The target is CutA1, a bacterial divalent ion tolerance protein.

Target sequence: MTDLDPIFVNIPVPTREEGKQLCHQLLEKDLCGTAKLHDNVHLMWKEENKVQGDDINLMTLKTTRGKLANIHEFILKNHSWGTPCIEVVPILADLC

Starting nanobody, numbered sequentially along the chain: EVQLVESGGGLVQAGGSLRLSCVASGITLGNGMNAWYRQPPGNERDWVATIKGSSTNYADSVKGRFTVSRDNAKNTLYLQMNSLEPEDTATYYCWDDKNKIWGQGTLVTVSS

Predicted complex (target, then binder):
Amino acid sequence: MTDLDPIFVNIPVPTREEGKQLCHQLLEKDLCGTAKLHDNVHLMWKEENKVQGDDINLMTLKTTRGKLANIHEFILKNHSWGTPCIEVVPILADLC
Amino acid sequence: EVQLVESGGGLVQAGGSLRLSCVASGITLGNGMNAWYRQPPGNERDWVATIKGSSTNYADSVKGRFTVSRDNAKNTLYLQMNSLEPEDTATYYCWDDKNKIWGQGTLVTVSS
């Protein structure tokens, strides 16, 4: 696996406005090739034996493995939640 | 009726200070996530500061100059803005994450 391997990075945000701002800044810094902002995502999880829910927005960045550390550092400094849950998904093939 | 109402905006000279208030009615802010955003003229709405429980976070551009706080007895979110710069000119909005609501905004104009 190399620094050039393509990945998706999923990052939740509380508002569409923040999502647009973060996506714009990440693209300006060449930290991703494209960014998608998914509106009206209903996030569900189990906490203290109860199913919880929240309405969020979800950023999906298409980028490379070598940029992941810099993306993480950027999010820690600029995300309104401080330390959101960041999920990384490998891409088997990018035929763009 | 559920609403957030910002106040305290106005015209101020660079280097000055303002304190913004956001009063919640119909909901309780409590220990939830509340935030300030701002929309500069002709631009998108940018994150400024967050309070969640007792924890606070700030955008780099305001760190050290702005302080977010919450008074649960008054059900009010505050933004203390010091050392204001012309680049701080914007409409400031409060956000309540639990109820997914925005205030209507208060305009801050910083003249050079």

All structures and binding outcomes here are computed estimates of interface quality, and none has been tested by experiment.

If the binder carries Asp97→Gln, it is predicted to bind less strongly than the starting design, the initial baseline. Asp97, in CDR3, lies close to the like-charged Asp54 on a target strand. Glutamine removes that charge, yet the variant cannot be placed reliably on the target, so relieving repulsion appears insufficient.

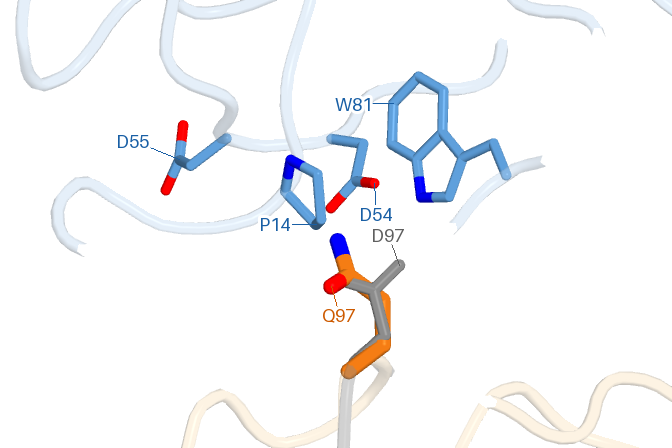
Asp97→Gln near target Pro14, Asp54, Asp55 and Trp81, with the old side chain gray, the new one orange and target residues blue. Only one of the repeated predictions is pictured each time, with dashes for its possible hydrogen bonds; the text counts only contacts that most of the models share.

With Thr50→Asp, Asn57→Met and Tyr58→Glu together in CDR2, predicted affinity decreases. In the baseline, Thr50 hydrogen-bonds to the backbone of target Ser80, Asn57 grazes the target's Ser80–Gly82 loop, and Tyr58 brushes target Lys77. The variant has no dependable binding mode, and no single mutation can be blamed.

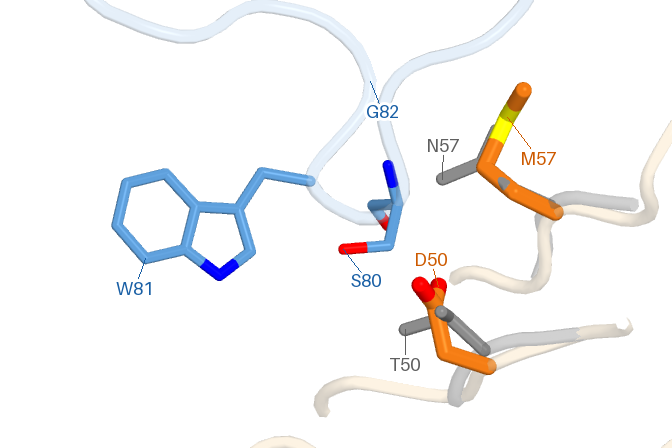
Thr50→Asp and Asn57→Met, overlaid on the earlier pose, beside target Ser80, Trp81 and Gly82.

Asp97→Leu seems to hurt predicted binding. It replaces the acid near target Asp54 with a hydrophobic side chain that offers no hydrogen-bonding partner. The pose becomes uncertain, leaving no contacts to interpret.

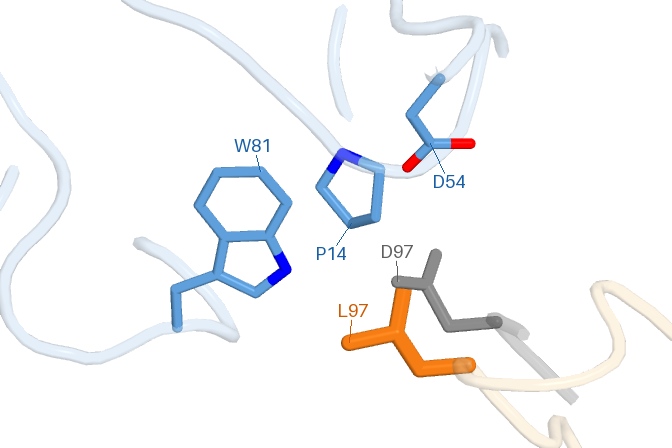
Asp97→Leu near target Pro14, Asp54 and Trp81.

Against the baseline, Asp97→Val likely loses on predicted binding. The shorter, β-branched valine also removes the like charge beside target Asp54, and again no convincing complex emerges. The starting design remains the baseline.

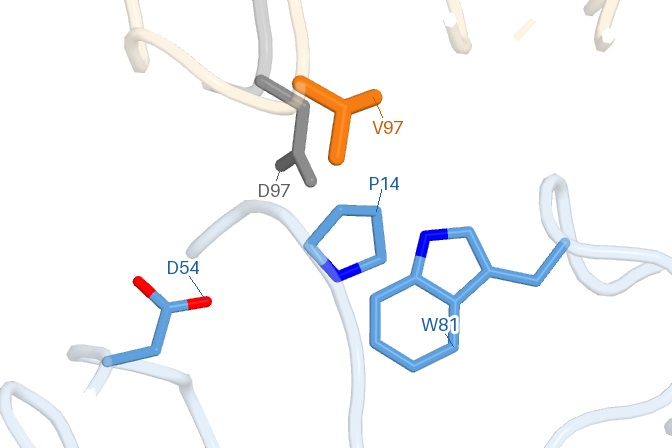
Asp97→Val near target Pro14, Asp54 and Trp81.

If Ala59→Phe is introduced in CDR2, the binder is expected to bind more strongly. Alanine makes no persistent contact, whereas the phenyl ring lies against the target's helical residues Gln21, Gln25 and Asn78. Polar side chains like these still offer methylene groups and flat amides for a ring to cover, which probably explains the gain.

Other contacts shift too. Binder Asn57 takes over from Thr50 in hydrogen-bonding to the target's Ser80 backbone. In the framework, Tyr37 loses its hydrogen bond to target Glu18 and packs on Glu17, Trp47 gains contact with Glu18, and Trp102 leaves target Thr15. This variant becomes the baseline.

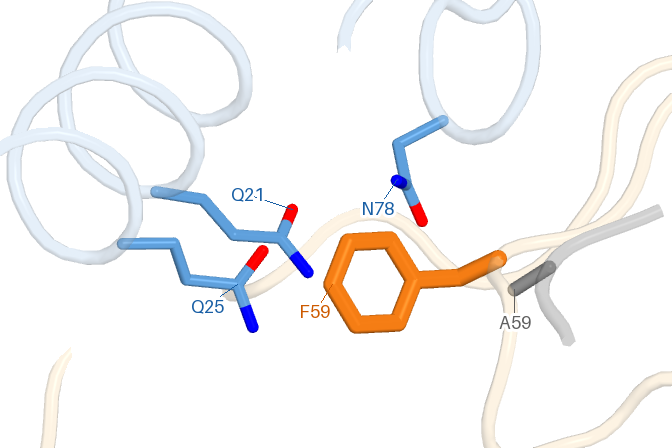
Ala59→Phe with target Gln21, Gln25 and Asn78.

In the event of Lys100→Asn, predicted affinity stays about the same. CDR3 Lys100 forms a salt bridge with target Asp54 and a hydrogen bond to the Asp55 backbone, and asparagine keeps neither. However, binder Asp97 no longer sits close to Asp54, so the lost attraction may be offset by lost repulsion. The baseline keeps lysine.

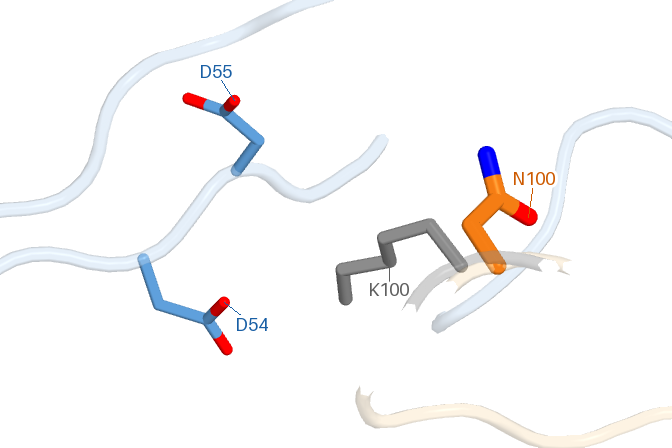
Lys100→Asn near target Asp54 and Asp55.

Met33→Trp appears to weaken modelled binding. This CDR1 methionine touches both Pro14 and Trp81 in the target's loops, while tryptophan retains only Trp81. The bulky indole may fit this space poorly, and new packing between binder Glu44 and target Lys20 does not compensate.

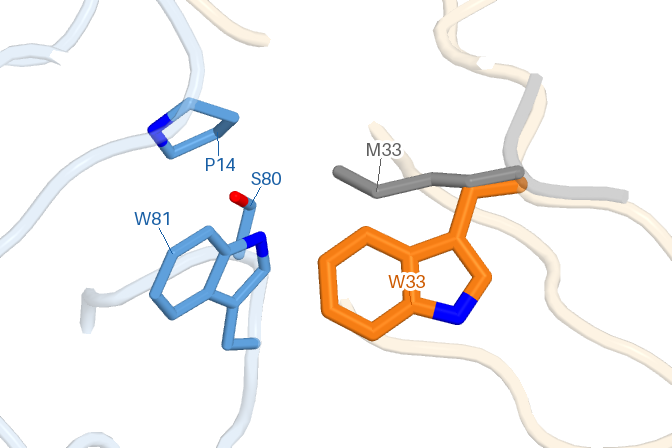
Met33→Trp with target Pro14, Ser80 and Trp81.

Compared with the baseline, Asp97→His likely wins on predicted binding. In place of a like-charge approach, histidine hydrogen-bonds to target Asp54 and packs against it and Pro14, although binder Lys100 loses its hydrogen bond to the Asp55 backbone. Imidazole combines a donor with a flat ring, a pairing that glutamine, leucine and valine lack. That may be the difference, though those were tested before Phe59 was present. His97 is carried forward.

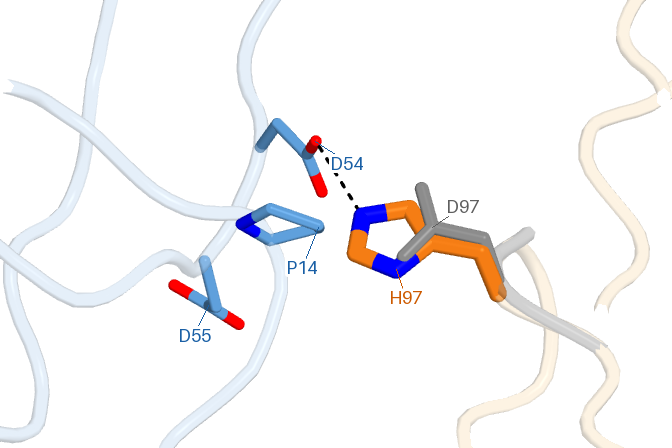
Asp97→His with target Pro14, Asp54 and Asp55.

If the binder is given Asn57→Lys, it is expected to bind less strongly. The longer lysine touches target Ser80 and Gly82, but trades asparagine's hydrogen bond to the Ser80 backbone for one to the Leu76 backbone. Binder Phe59 and Asp60 both lose contact with target Asn78, suggesting that accommodating lysine disturbs its neighbors.

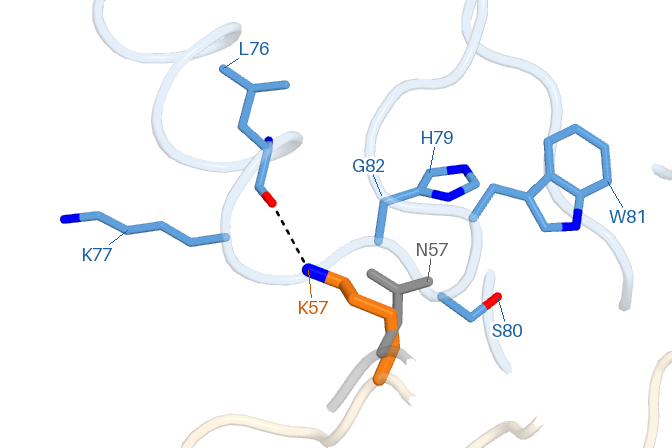
Asn57→Lys beside target Leu76, Lys77 and the His79–Gly82 loop.

With Thr50→Arg, Asn57→Val and Phe59→Leu combined, predicted affinity falls sharply. The variant puts a long, charged residue where threonine only skims target Ser80, removes the side-chain hydrogen bond at binder position 57, and gives up the ring lying on target Gln21, Gln25 and Asn78. Any of these could contribute, and no reliable pose remains to distinguish them.

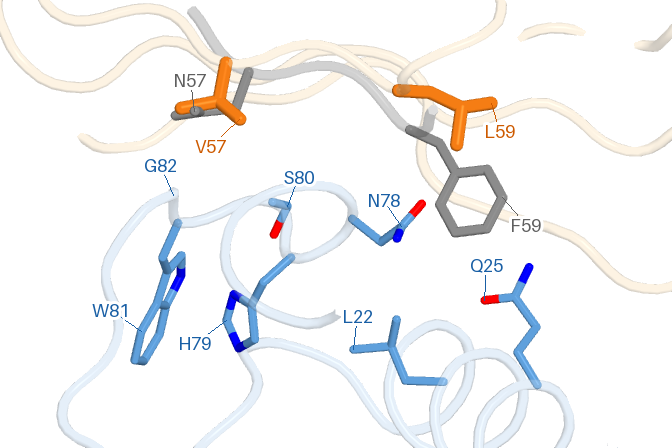
Asn57→Val and Phe59→Leu near target Leu22, Gln25, Asn78 and the His79–Gly82 loop.

Lys52→His seems not to matter for predicted binding in this baseline. Neither residue at this CDR2 position holds a steady contact with the target. Binder Met33 loses its packing on target Pro14 without evident cost, and the mutation is not kept.

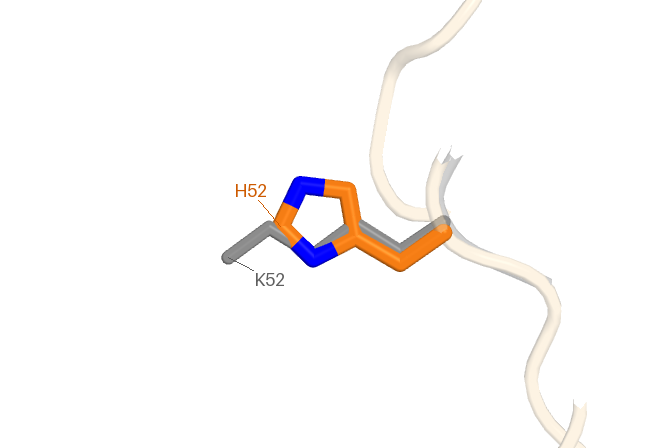
Lys52→His, with no target residue close enough to be drawn.

Against the baseline, Trp95→Thr likely loses heavily on predicted binding. Trp95, at the base of CDR3, rests on target Thr15, and with the much smaller threonine the complex is no longer modelled with confidence. The indole may also support nearby binder side chains, which would help explain so large an effect.

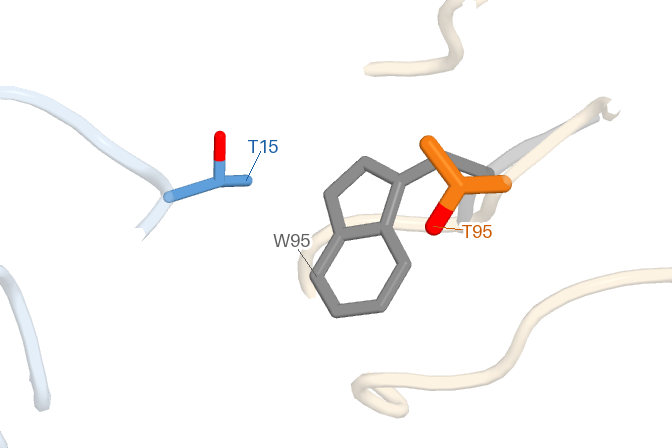
Trp95→Thr beside target Thr15.

If Asn57→Val, Tyr58→Arg and Phe59→Leu are made together, the binder is predicted to bind much less strongly. Val57 touches target Gly82 but loses the packing and hydrogen bond at Ser80. Arg58, like tyrosine, only grazes target Lys77, and Leu59 makes glancing contacts in place of the ring's packing. Binder Met33 also leaves target Pro14, and binder Lys63 loses a hydrogen bond to the target's Lys77 backbone. The CDR2 face seems to loosen as a whole, though the mutations cannot be judged separately.

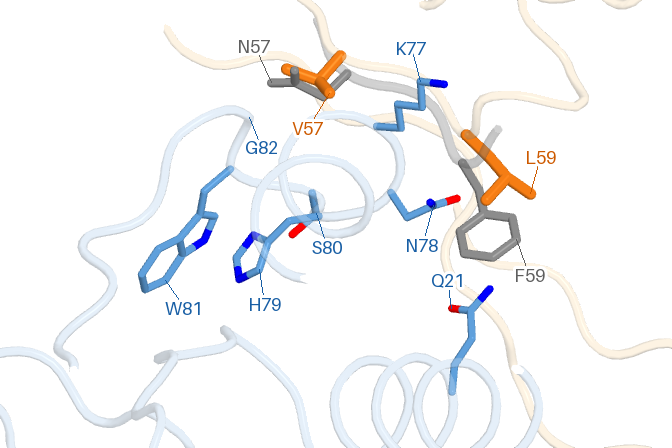
Asn57→Val and Phe59→Leu near target Gln21, Lys77, Asn78 and the His79–Gly82 loop.

In the event of Met33→His, Thr50→Ala and Asn57→His together, predicted affinity increases greatly. Ala50 packs on target Ser80, which threonine only brushed, and His57 exchanges a backbone hydrogen bond for packing along Ser80, Trp81 and Gly82. His33 only skims target Trp81, making less contact than methionine did. Framework Trp47 gains packing on target Gln21 and a hydrogen bond to the Asn78 backbone. The set may let the target loop seat more closely, and all three mutations enter the baseline.

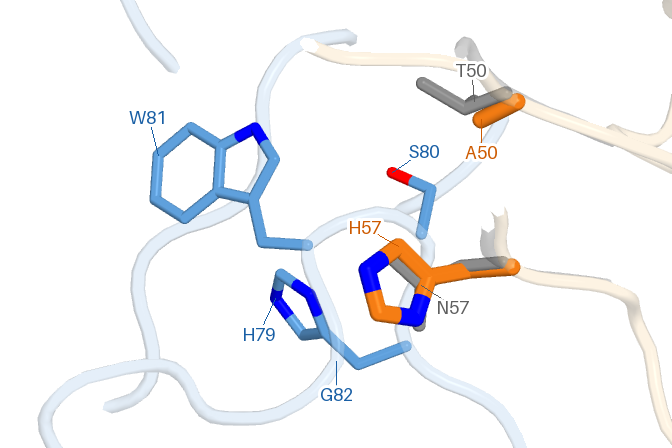
Thr50→Ala and Asn57→His with target His79, Ser80, Trp81 and Gly82.

Lys52→His, tested on this new baseline, seems to help predicted binding. Lysine has no lasting contact, but histidine now packs on target Trp81. Binder His33 also settles against Ser80 and Trp81 and hydrogen-bonds to Ser80. The same mutation was neutral earlier, so its benefit appears to depend on the changes at binder positions 33, 50 and 57. His52 is retained.

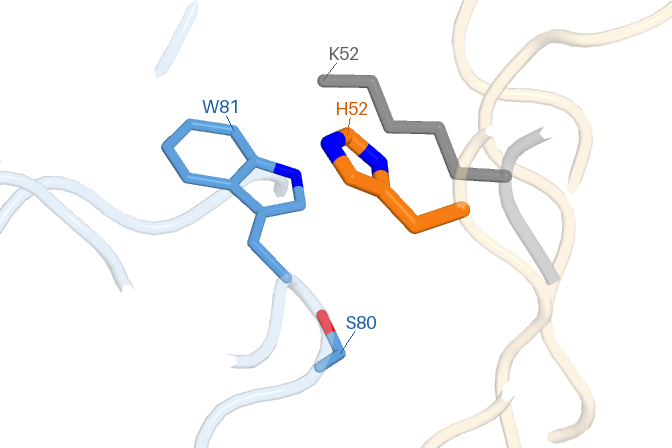
Lys52→His with target Ser80 and Trp81.

Relative to the baseline, the combination of Ala50→Lys, His52→Leu and His97→Phe likely loses by a wide margin on predicted binding. Lysine adds bulk and charge against target Ser80, leucine replaces the ring on Trp81, and phenylalanine cannot donate a hydrogen bond to Asp54. Each is a plausible liability, but the variant has no trustworthy pose and their shares are unknown.

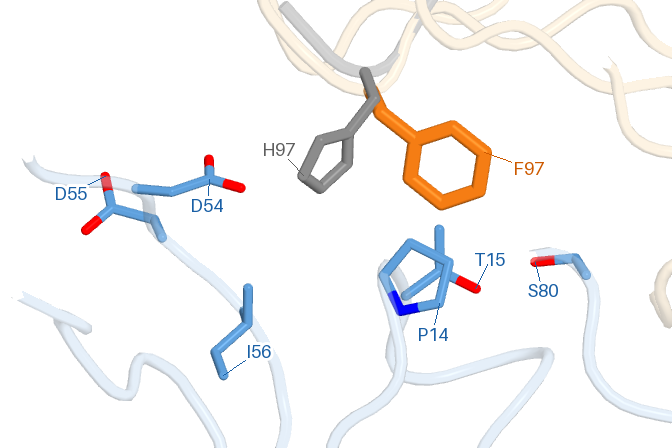
His97→Phe, overlaid on the earlier pose, near target Pro14, Thr15, Asp54, Asp55, Ile56 and Ser80.

If the binder is reverted by His57→Asn, it is expected to bind about as strongly. Asparagine gives up packing on target Trp81 and Gly82, keeps it on Ser80, and restores the hydrogen bond to the Ser80 backbone. The two arrangements seem interchangeable, which suggests that the earlier large gain owed more to His33, Ala50 or both. The baseline keeps His57.

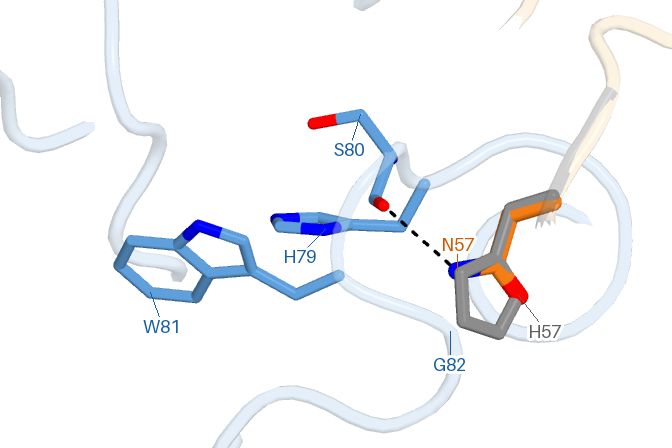
His57→Asn with target His79, Ser80, Trp81 and Gly82.

With His52→Leu alone, predicted affinity decreases. Leucine still packs on target Trp81, but binder His33 loses its hydrogen bond and packing with target Ser80. His52 therefore appears to help position His33, a role that hydrophobic contact alone does not fill.

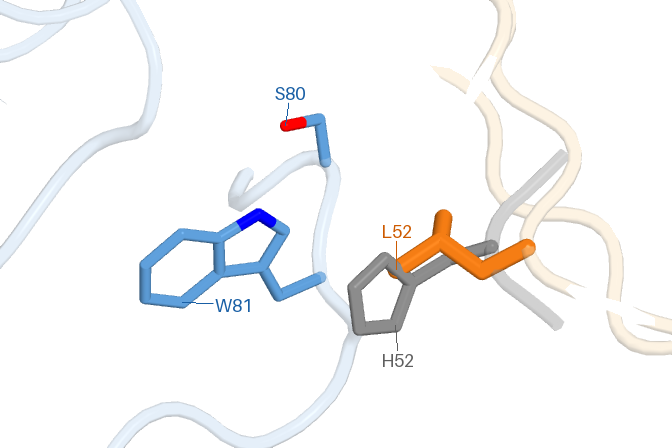
His52→Leu with target Ser80 and Trp81.

Phe59→Ala appears to hurt predicted binding severely. The reversion removes the ring from target Gln21, Gln25 and Asn78, and the binder no longer finds a well-defined position. Although the starting design had alanine here, the later interface seems to rely on phenylalanine as an anchor.

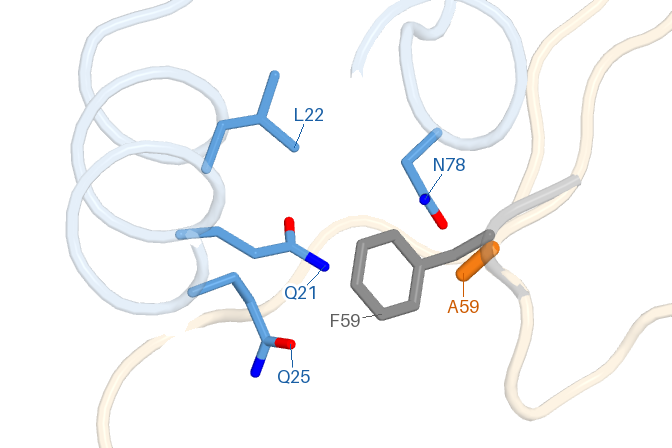
Phe59→Ala, overlaid on the earlier pose, near target Gln21, Leu22, Gln25 and Asn78.

The best design overall carries Met33→His, Thr50→Ala, Lys52→His, Asn57→His, Ala59→Phe and Asp97→His. Its interface is modelled with confidence, and it is predicted to bind far better than the starting nanobody.

Final sequence: EVQLVESGGGLVQAGGSLRLSCVASGITLGNGHNAWYRQPPGNERDWVAAIHGSSTHYFDSVKGRFTVSRDNAKNTLYLQMNSLEPEDTATYYCWDHKNKIWGQGTLVTVSS

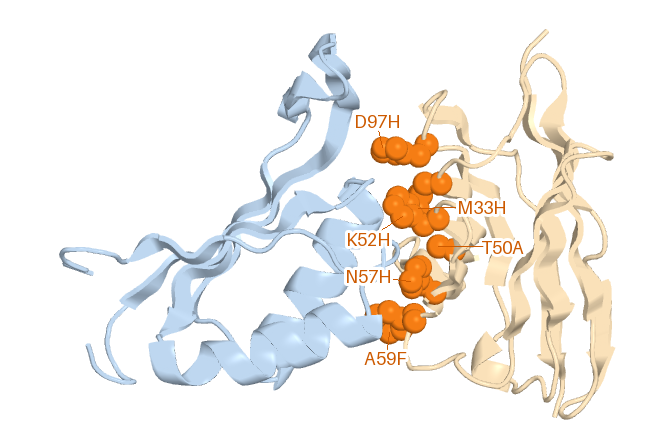
The final complex, with the target pale blue, the binder pale orange and the side chains that differ from the start as orange spheres.

Against this target, the predictions favor an aromatic ring at binder position 59 to cover target Gln21, Gln25 and Asn78, and a large residue such as tryptophan at position 95, against target Thr15. At position 97 they favor histidine, which can both touch target Pro14 and hydrogen-bond to Asp54. The target's Ser80–Gly82 loop is best met by histidines at binder positions 33 and 52, which appear to cooperate, with a small alanine at 50 and either histidine or asparagine at 57. Framework residues Tyr37, Glu44, Arg45, Asp46, Trp47 and Trp102 also contact the target, mainly along its Glu17–Gln21 helix, but were never varied. The Lys100 salt bridge was dispensable when tested alongside Asp97.

The predictions disfavor shrinking binder positions 59 or 95, and placing tryptophan at 33, leucine at 52, lysine at 57, or glutamine, leucine or valine at 97. Charged residues at position 50 also look unpromising, although they were tried only alongside other mutations.